Interviewer: The target is the ribosomal processing cysteine protease Prp from Synergistales, or possibly one domain of it: MTEISVGLKDGKKVALVAAGHTGFSGRGSDVVCAGVSALVQALFYGFQEVLKEKGLRSAIDGEKTKMSLDWSACPSQAGDVIAETVIGSLKEIARVYPDHVRILEVHVNELDF

The starting design is a 74-residue minibinder: GNSSSLSEEEIAALFKSIAKVILEVTFALAEEGASEELQREAERRLDEIGDRYGDLGRRAAEQAKRAVRRLFNR

The two are predicted to dock like this:
């Protein structure tokens, strides 16, 4: 089970933590988790390389059971659109594969980075 | 300019298109398994998306192609 926690502040999505039982590598039924990892990395790339946001905080490591992104220090309309789009795709995975992926929205202060 | 920036609307369209490809590949792999045709079609779609949005679009598409290739190399 991969849990995705989306951090909210003032009604806006500002952070994301993705955590799983076996990490984001593996074999067989882990293809869904690999798809989640690909989308989280696309979100990271959008902030880091397309928008060139210097205030992005991240921990993305394929050997870890947790990936995190925090863009609360880099507010922008373009960033909000990227985040909504990628998180919308993650929600679609969770809808189709609820036994593999669950998404929660919580206040950003409740996230465990 | 074409080489250094995209409008907010262009950025939205770029990432919406990339995310759609990644999502569809994920579902196809989960339901049907890997095939060379699925991978080639996904990469072709990413190339088309990248070419639409200038140099930044091509770079984002190349990174997305790397992510897609990792899905097939599992």
């Amino acid at each position: 089970m991969t849990e995705i926690s989306v951090g909210l502040k003032d009604g806006k999505k500002v952070a994301l933590v993705a955590a799983g039982h076996t990490g984001f590598s593996g074999r067989g039924s882990d293809v869904v988790c690999a798809g989640v990892s690909a989308l989280v990395q696309a979100l990271f790339y959008g902030f880091q390389e397309v928008l060139k946001e210097k205030g992005l905080r991240s921990a993305i490591d394929g050997e870890k059971t947790k990936m995190s992104l925090d863009w609360s220090a880099c507010p922008s309309q373009a960033g909000d659109v990227i985040a909504e789009t990628v998180i919308g795709s993650l929600k679609e995975i969770a809808r189709v594969y609820p036994d593999h992926v669950r998404i929660l929205e919580v206040h950003v202060n409740e996230l465990d980075f | 300019g074409n080489s250094s920036s995209l409008s907010e609307e262009e950025i939205a369209a770029l990432f919406k298109s990339i995310a759609k490809v990644i999502l569809e590949v994920t579902f196809a792999l989960a339901e049907e398994g890997a095939s060379e045709e699925l991978q080639r079609e996904a990469e072709r779609r990413l190339d088309e998306i990248g070419d639409r949005y200038g140099d930044l679009g091509r770079r984002a598409a190349e990174q997305a192609k790397r992510a897609v290739r990792r899905l097939f190399n599992r």

Where do the two meet?

Designer: On a largely helical face of the target. The binder's first helix runs from target Q77, A78 and V81, past V50 and I82, to I93, Y97 and V31. Its third helix lies along target Y45, A38 and A34. All the structures and outcomes here come from computation, and none has been checked by experiment.

Interviewer: Each step edits the reference, the best design so far. What does E8T/F15D/E31Y/Q63M do to the starting binder?

Designer: It is expected to hurt badly. The variant has no reliable placement on the target. Binder F15 originally rests against target G46, V50 and I82, where a charged aspartate would be costly to bury, and binder E31 hydrogen-bonds to target Y97. Either replacement could matter, but the edits can't be separated.

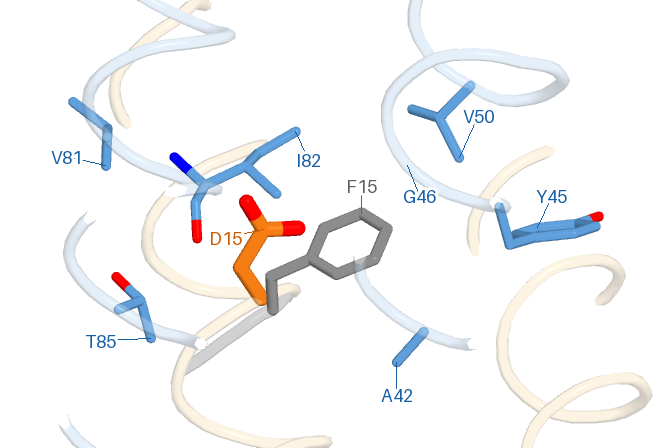
F15D near target G46, V50 and I82, with the variant overlaid on the earlier pose, the old side chain gray, the new one orange and target residues blue. Here and below, any dashes link polar atoms that lie close in one sampled model; a bond that most other predictions lack is treated as absent in the text.

Interviewer: And I11L/F15I/L56Y/L71F?

Designer: Again the set is expected to hurt greatly, and the pose becomes uncertain. In the reference, binder I11 and F15 share target V50 and I82, L56 grazes target E49, and L71 meets target A34. The replacements are largely hydrophobic, so shape may matter as much as greasiness.

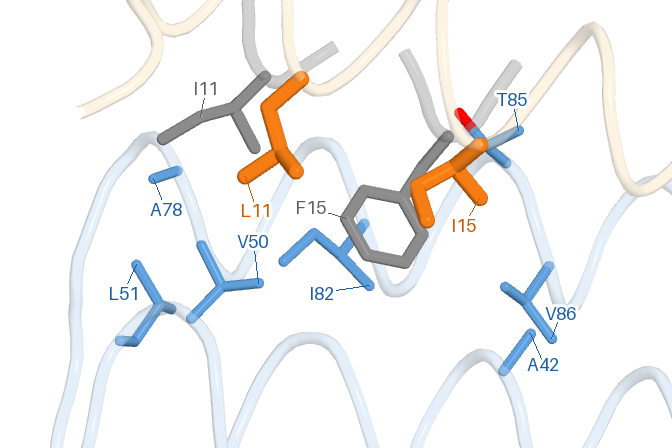
F15I and I11L beside target V50, L51 and I82.

Interviewer: What about Q63F, in the third helix?

Designer: That is expected to help a great deal, and it becomes the reference. The glutamine contacts only target Y45, whereas phenylalanine also reaches Q41 and A42. Binder A60 gains a backbone hydrogen bond to Y45 too. The ring probably covers the space over the small alanine while giving the tyrosine an aromatic neighbor.

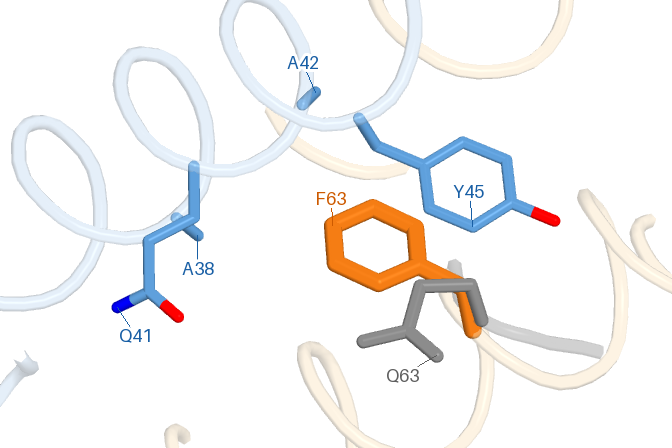
Q63F with target A38, Q41, A42 and Y45.

Interviewer: How does F15W compare?

Designer: It is expected to hurt. Tryptophan retains the contacts with target G46, V50 and I82, adds Y45 and hydrogen-bonds to the backbone of A42. However, binder A60 loses both its packing and its hydrogen bond with Y45. The larger ring may gain its contacts at the third helix's expense.

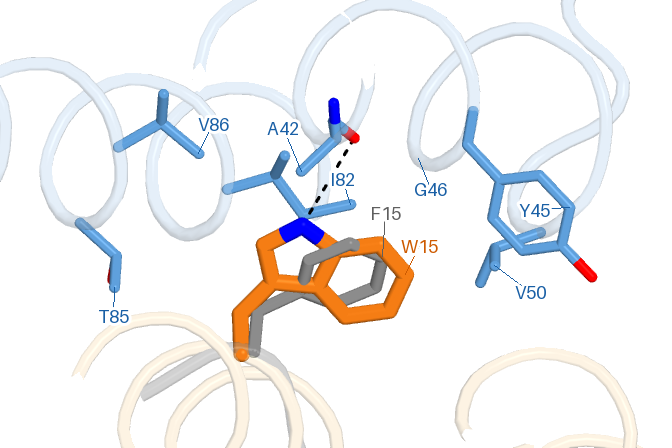
F15W among target A42, Y45, G46, V50 and I82.

Interviewer: And the neighboring K16N?

Designer: This single edit is expected to hurt severely. Binder K16 lies against target T85, which asparagine only brushes. Lysine's long carbon chain may supply packing that a short amide can't, and asparagine is also a poorer helix former.

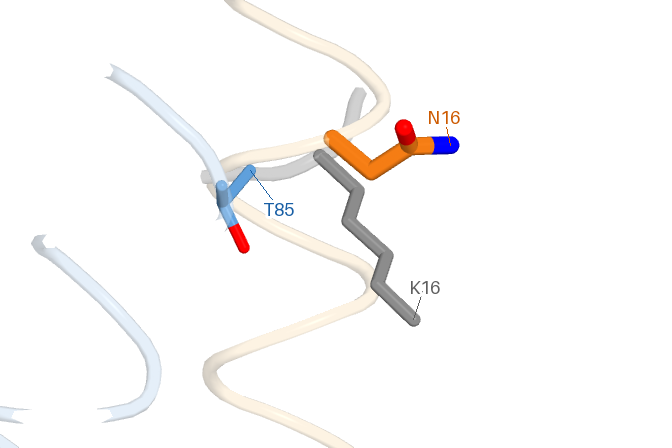
K16N next to target T85.

Interviewer: Farther along the first helix, what happens with T26D?

Designer: It is expected to hurt sharply, leaving no dependable binding arrangement. Binder T26 sits against target V31 and G35. A valine and a glycine offer little to compensate a negative charge, so aspartate probably loses water there without finding a partner.

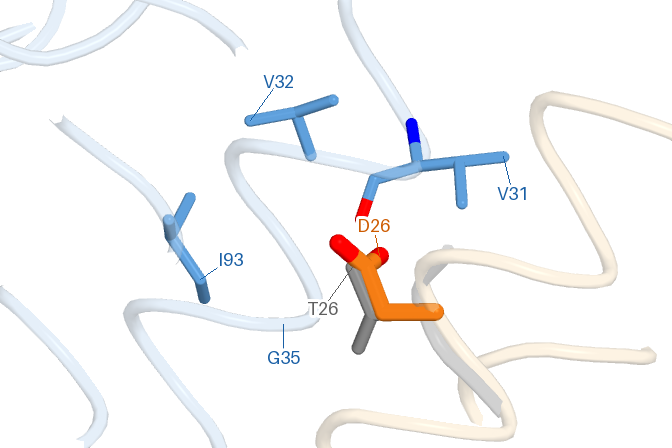
T26D near target V31, V32, G35 and I93, with the variant overlaid on the earlier pose.

Interviewer: What does A12I do?

Designer: The isoleucine is expected to hurt. Like the alanine, it contacts only target V81, while binder A60 loses its packing and hydrogen bond with target Y45. The added bulk may shift the binder, though the local contacts don't show how.

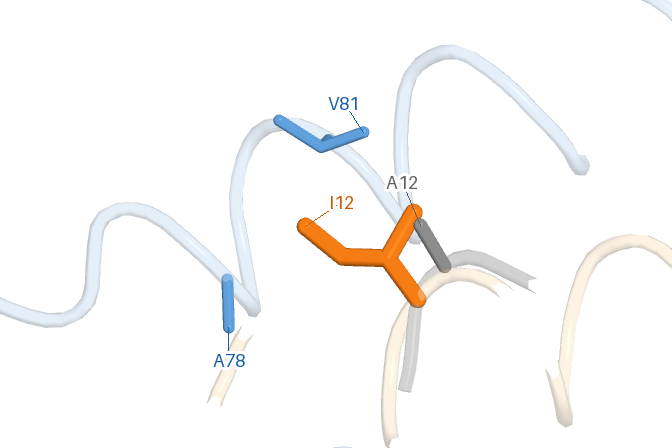
A12I beside target A78 and V81.

Interviewer: How about I22F/L29E/E31A/R59K?

Designer: Together they are expected to hurt considerably. No pose can be trusted. In the reference, binder I22 and L29 make hydrophobic contacts with target L39 and V31, E31 hydrogen-bonds to Y97, and R59 has a backbone hydrogen bond with Y45. Added bulk, a new charge and a missing polar group are all plausible causes.

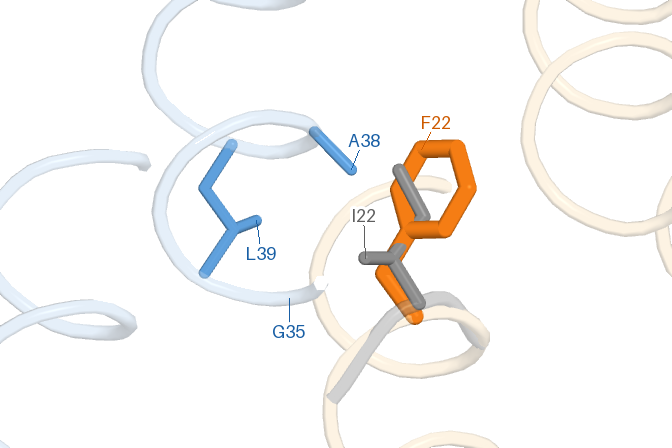
I22F near target G35, A38 and L39, with the variant overlaid on the earlier pose.

Interviewer: And F15Y/T26V/R59K/R74Q?

Designer: This combination is expected to hurt a lot. Binder Y15 hydrogen-bonds to the backbone of target A42 and G46 but leaves V50. V26 only skims target V31, V32 and G35, and binder A60 stops packing against Y45. K59 preserves the backbone bond to Y45, and Q74 moves onto A34. Lost packing may outweigh the new bonds, but no single edit can be blamed from this step.

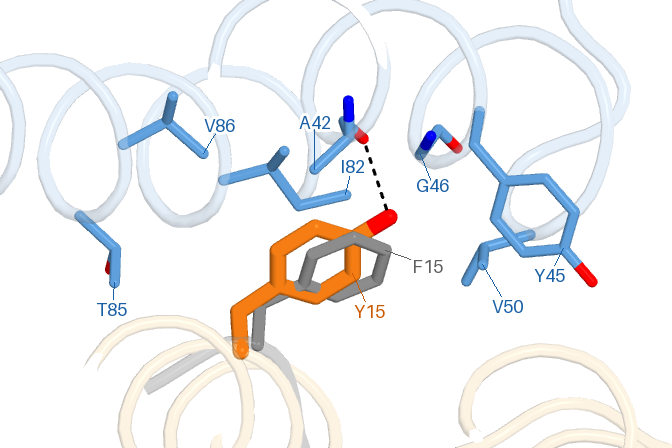
F15Y with target A42, G46, V50, I82 and V86.

Interviewer: What about L29F?

Designer: It is expected to hurt markedly, and the binder no longer has a well-defined position. Binder L29 leans on target V31. Phenylalanine is also hydrophobic, so its wider, rigid ring may simply fit poorly, though without a reliable pose that remains a guess.

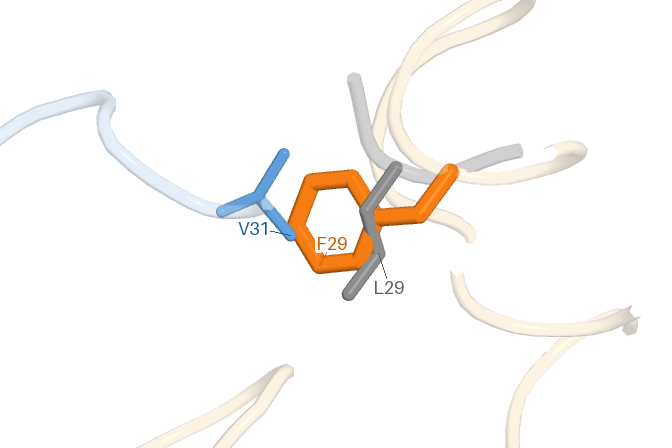
L29F beside target V31.

Interviewer: How does I11V/A12V/A19V/F27I fare?

Designer: On balance it is expected to hurt. Binder V12 adds target A78 and V19 gains T85, but V11 loses I82. Binder F27 spreads over target E92, I93, V96 and Y97, whereas isoleucine makes only glancing contact with E92 and Y97. Binder E8 also loses target Q77, and F15 trades V50 for A42 and V86. Giving up the broad aromatic contact is a plausible cost, though it isn't isolated.

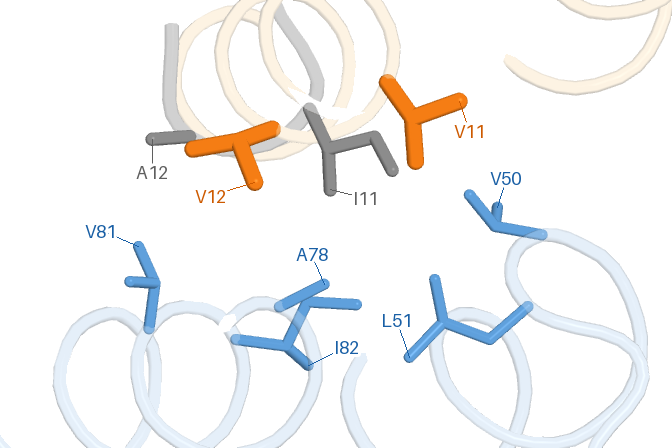
I11V and A12V near target V50, A78, V81 and I82.

Interviewer: And L23V?

Designer: Valine is expected to help, so it joins Q63F in the reference. The leucine contacts target E92 and I93, while the valine sits against S89 and I93. Binder I22 also picks up target A38. A shorter side chain may let this stretch of helix settle more snugly.

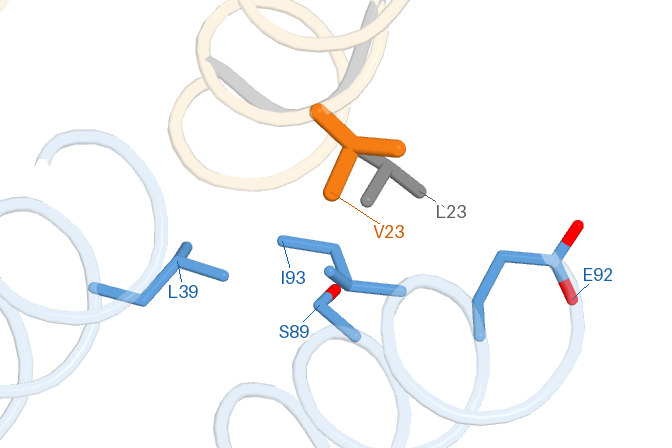
L23V with target L39, S89, E92 and I93.

Interviewer: What does F15Y do by itself?

Designer: Alone, it is expected to hurt heavily. Tyrosine again hydrogen-bonds to the backbone of target A42 and G46, and it adds T85 and V86, but it gives up V50. Binder I11 also loses target V50, and A12 loses V81. As with tryptophan, accommodating a larger ring with a polar group seems to disturb the surrounding packing.

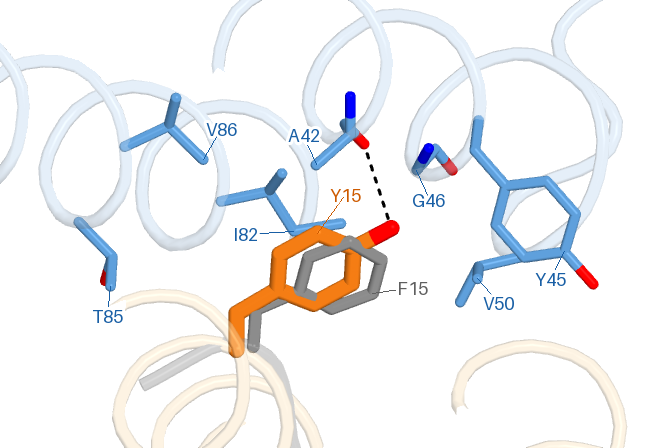
F15Y among target A42, G46, V50, I82, T85 and V86.

Interviewer: And R74Q alone, at the binder's C-terminus?

Designer: It is expected to make little difference, so the reference stays. The arginine touches target V31, while glutamine has no lasting partner. That terminal contact apparently contributes little.

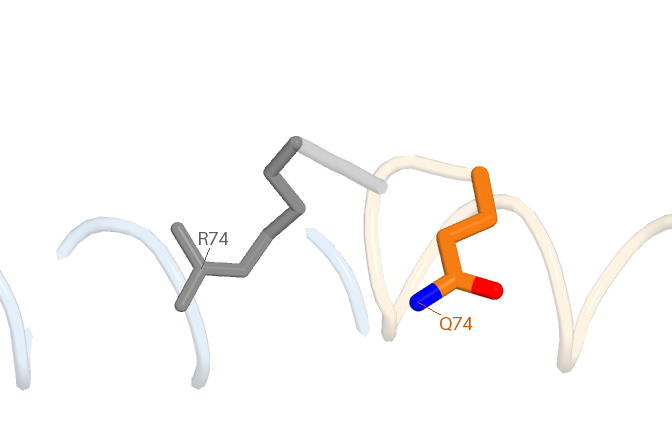
R74Q, with the old binder overlaid on the new pose and no target residue near enough to draw.

Interviewer: What about I22V/L29I/A30S/F63Y?

Designer: These are expected to hurt substantially, with no credible pose remaining. In the reference, binder I22 meets target A38 and L39, L29 meets V31, A30 meets Y97, and F63 covers Q41, A42 and Y45. Each edit looks conservative, but together they trim, reshape or add hydroxyls to contacts across both helices.

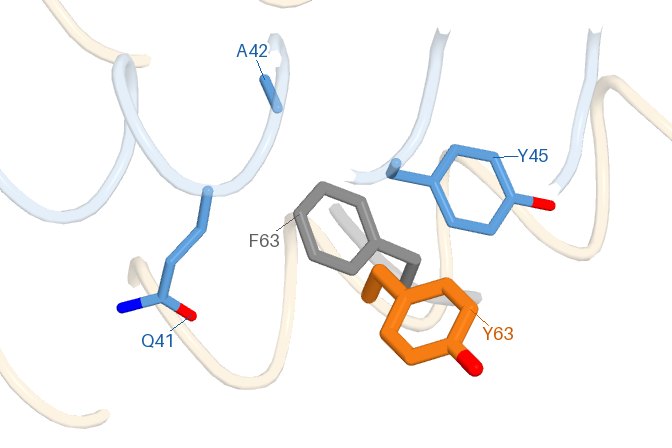
F63Y beside target Q41, A42 and Y45.

Interviewer: How does L71I compare?

Designer: It is expected to leave things about level and isn't kept. Isoleucine extends the leucine's contact with target A34 to G35 and A38, while binder A12 loses target V81. The gain and loss may offset each other.

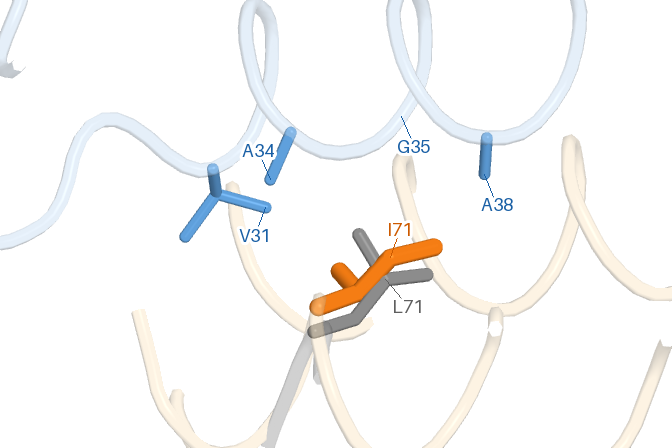
L71I with target V31, A34, G35 and A38.

Interviewer: And E8L/K20R/L71I/R74Q?

Designer: As a group they are expected to help, and all carry into the reference. Binder L8 keeps target Q77 and A78 and adds V81. I71 meets target A34 and G35, and Q74 now lies against D30, V31 and A34. Position 20 has no stable target contact with either side chain. Binder A67 gains target A38, although I11 loses V50 and A12 loses V81.

Leucine suits the nonpolar A78 and V81 surface, and L71I and R74Q were each neutral alone. That makes E8L a plausible contributor, but K20R or a joint effect can't be excluded.

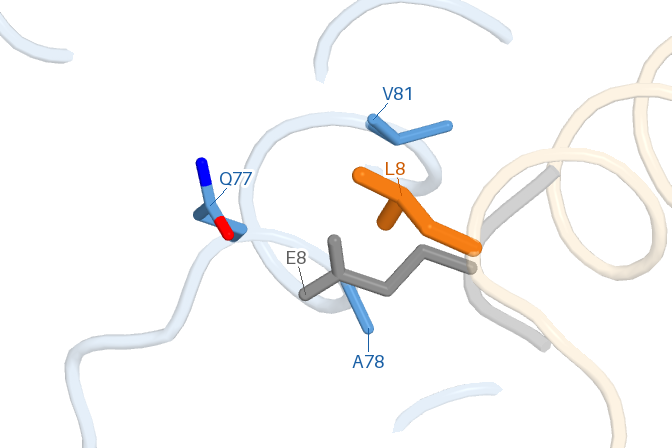
E8L beside target Q77, A78 and V81.

Interviewer: What happens with I71W?

Designer: Tryptophan is expected to hurt badly. It keeps target A34 and G35, adds A38 and hydrogen-bonds to the backbone of A34. But binder A67 loses A38, and Q74 loses target D30 and V31. The large ring probably props this end of the helix away from the surface.

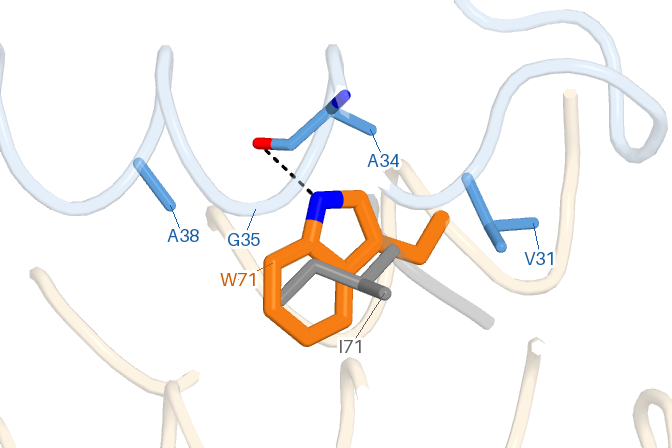
I71W near target V31, A34, G35 and A38.

Interviewer: Which design comes out best overall?

Designer: The one carrying E8L/K20R/L23V/Q63F/L71I/R74Q. It is expected to be far better than the start, and its modelled interface is confident. Its sequence is: GNSSSLSLEEIAALFKSIARVIVEVTFALAEEGASEELQREAERRLDEIGDRYGDLGRRAAEFAKRAVRRIFNQ

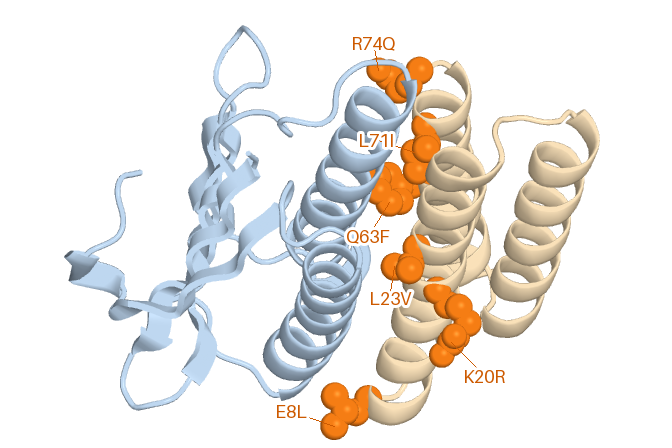
The whole final complex, with the target pale blue, the binder pale orange and side chains that differ from the start as orange spheres.

Interviewer: So what does this target want from a binder?

Designer: The predictions favor closely fitted, mostly hydrophobic side chains along both helices. They favor phenylalanine at binder position 63, over target Q41, A42 and Y45, and at 15, against G46, V50 and I82. The best design also keeps F27 across target E92, I93, V96 and Y97, though that position is never edited alone.

Around these rings, they favor valine at 23, lysine at 16, threonine at 26, leucine at 29, alanine at 12, and leucine or isoleucine at 71. Leucine at 8 is supported only as part of a group. Hydrogen bonds to target Y97, Y45 and Q41, from binder E31, R59, A60 and R70, complete the modelled interface.

The predictions argue against a negative charge at 26, asparagine at 16, and extra bulk at 12, 15, 29 or 71. In particular, a bigger ring that gains a backbone hydrogen bond is disfavored here when its neighbors lose their packing.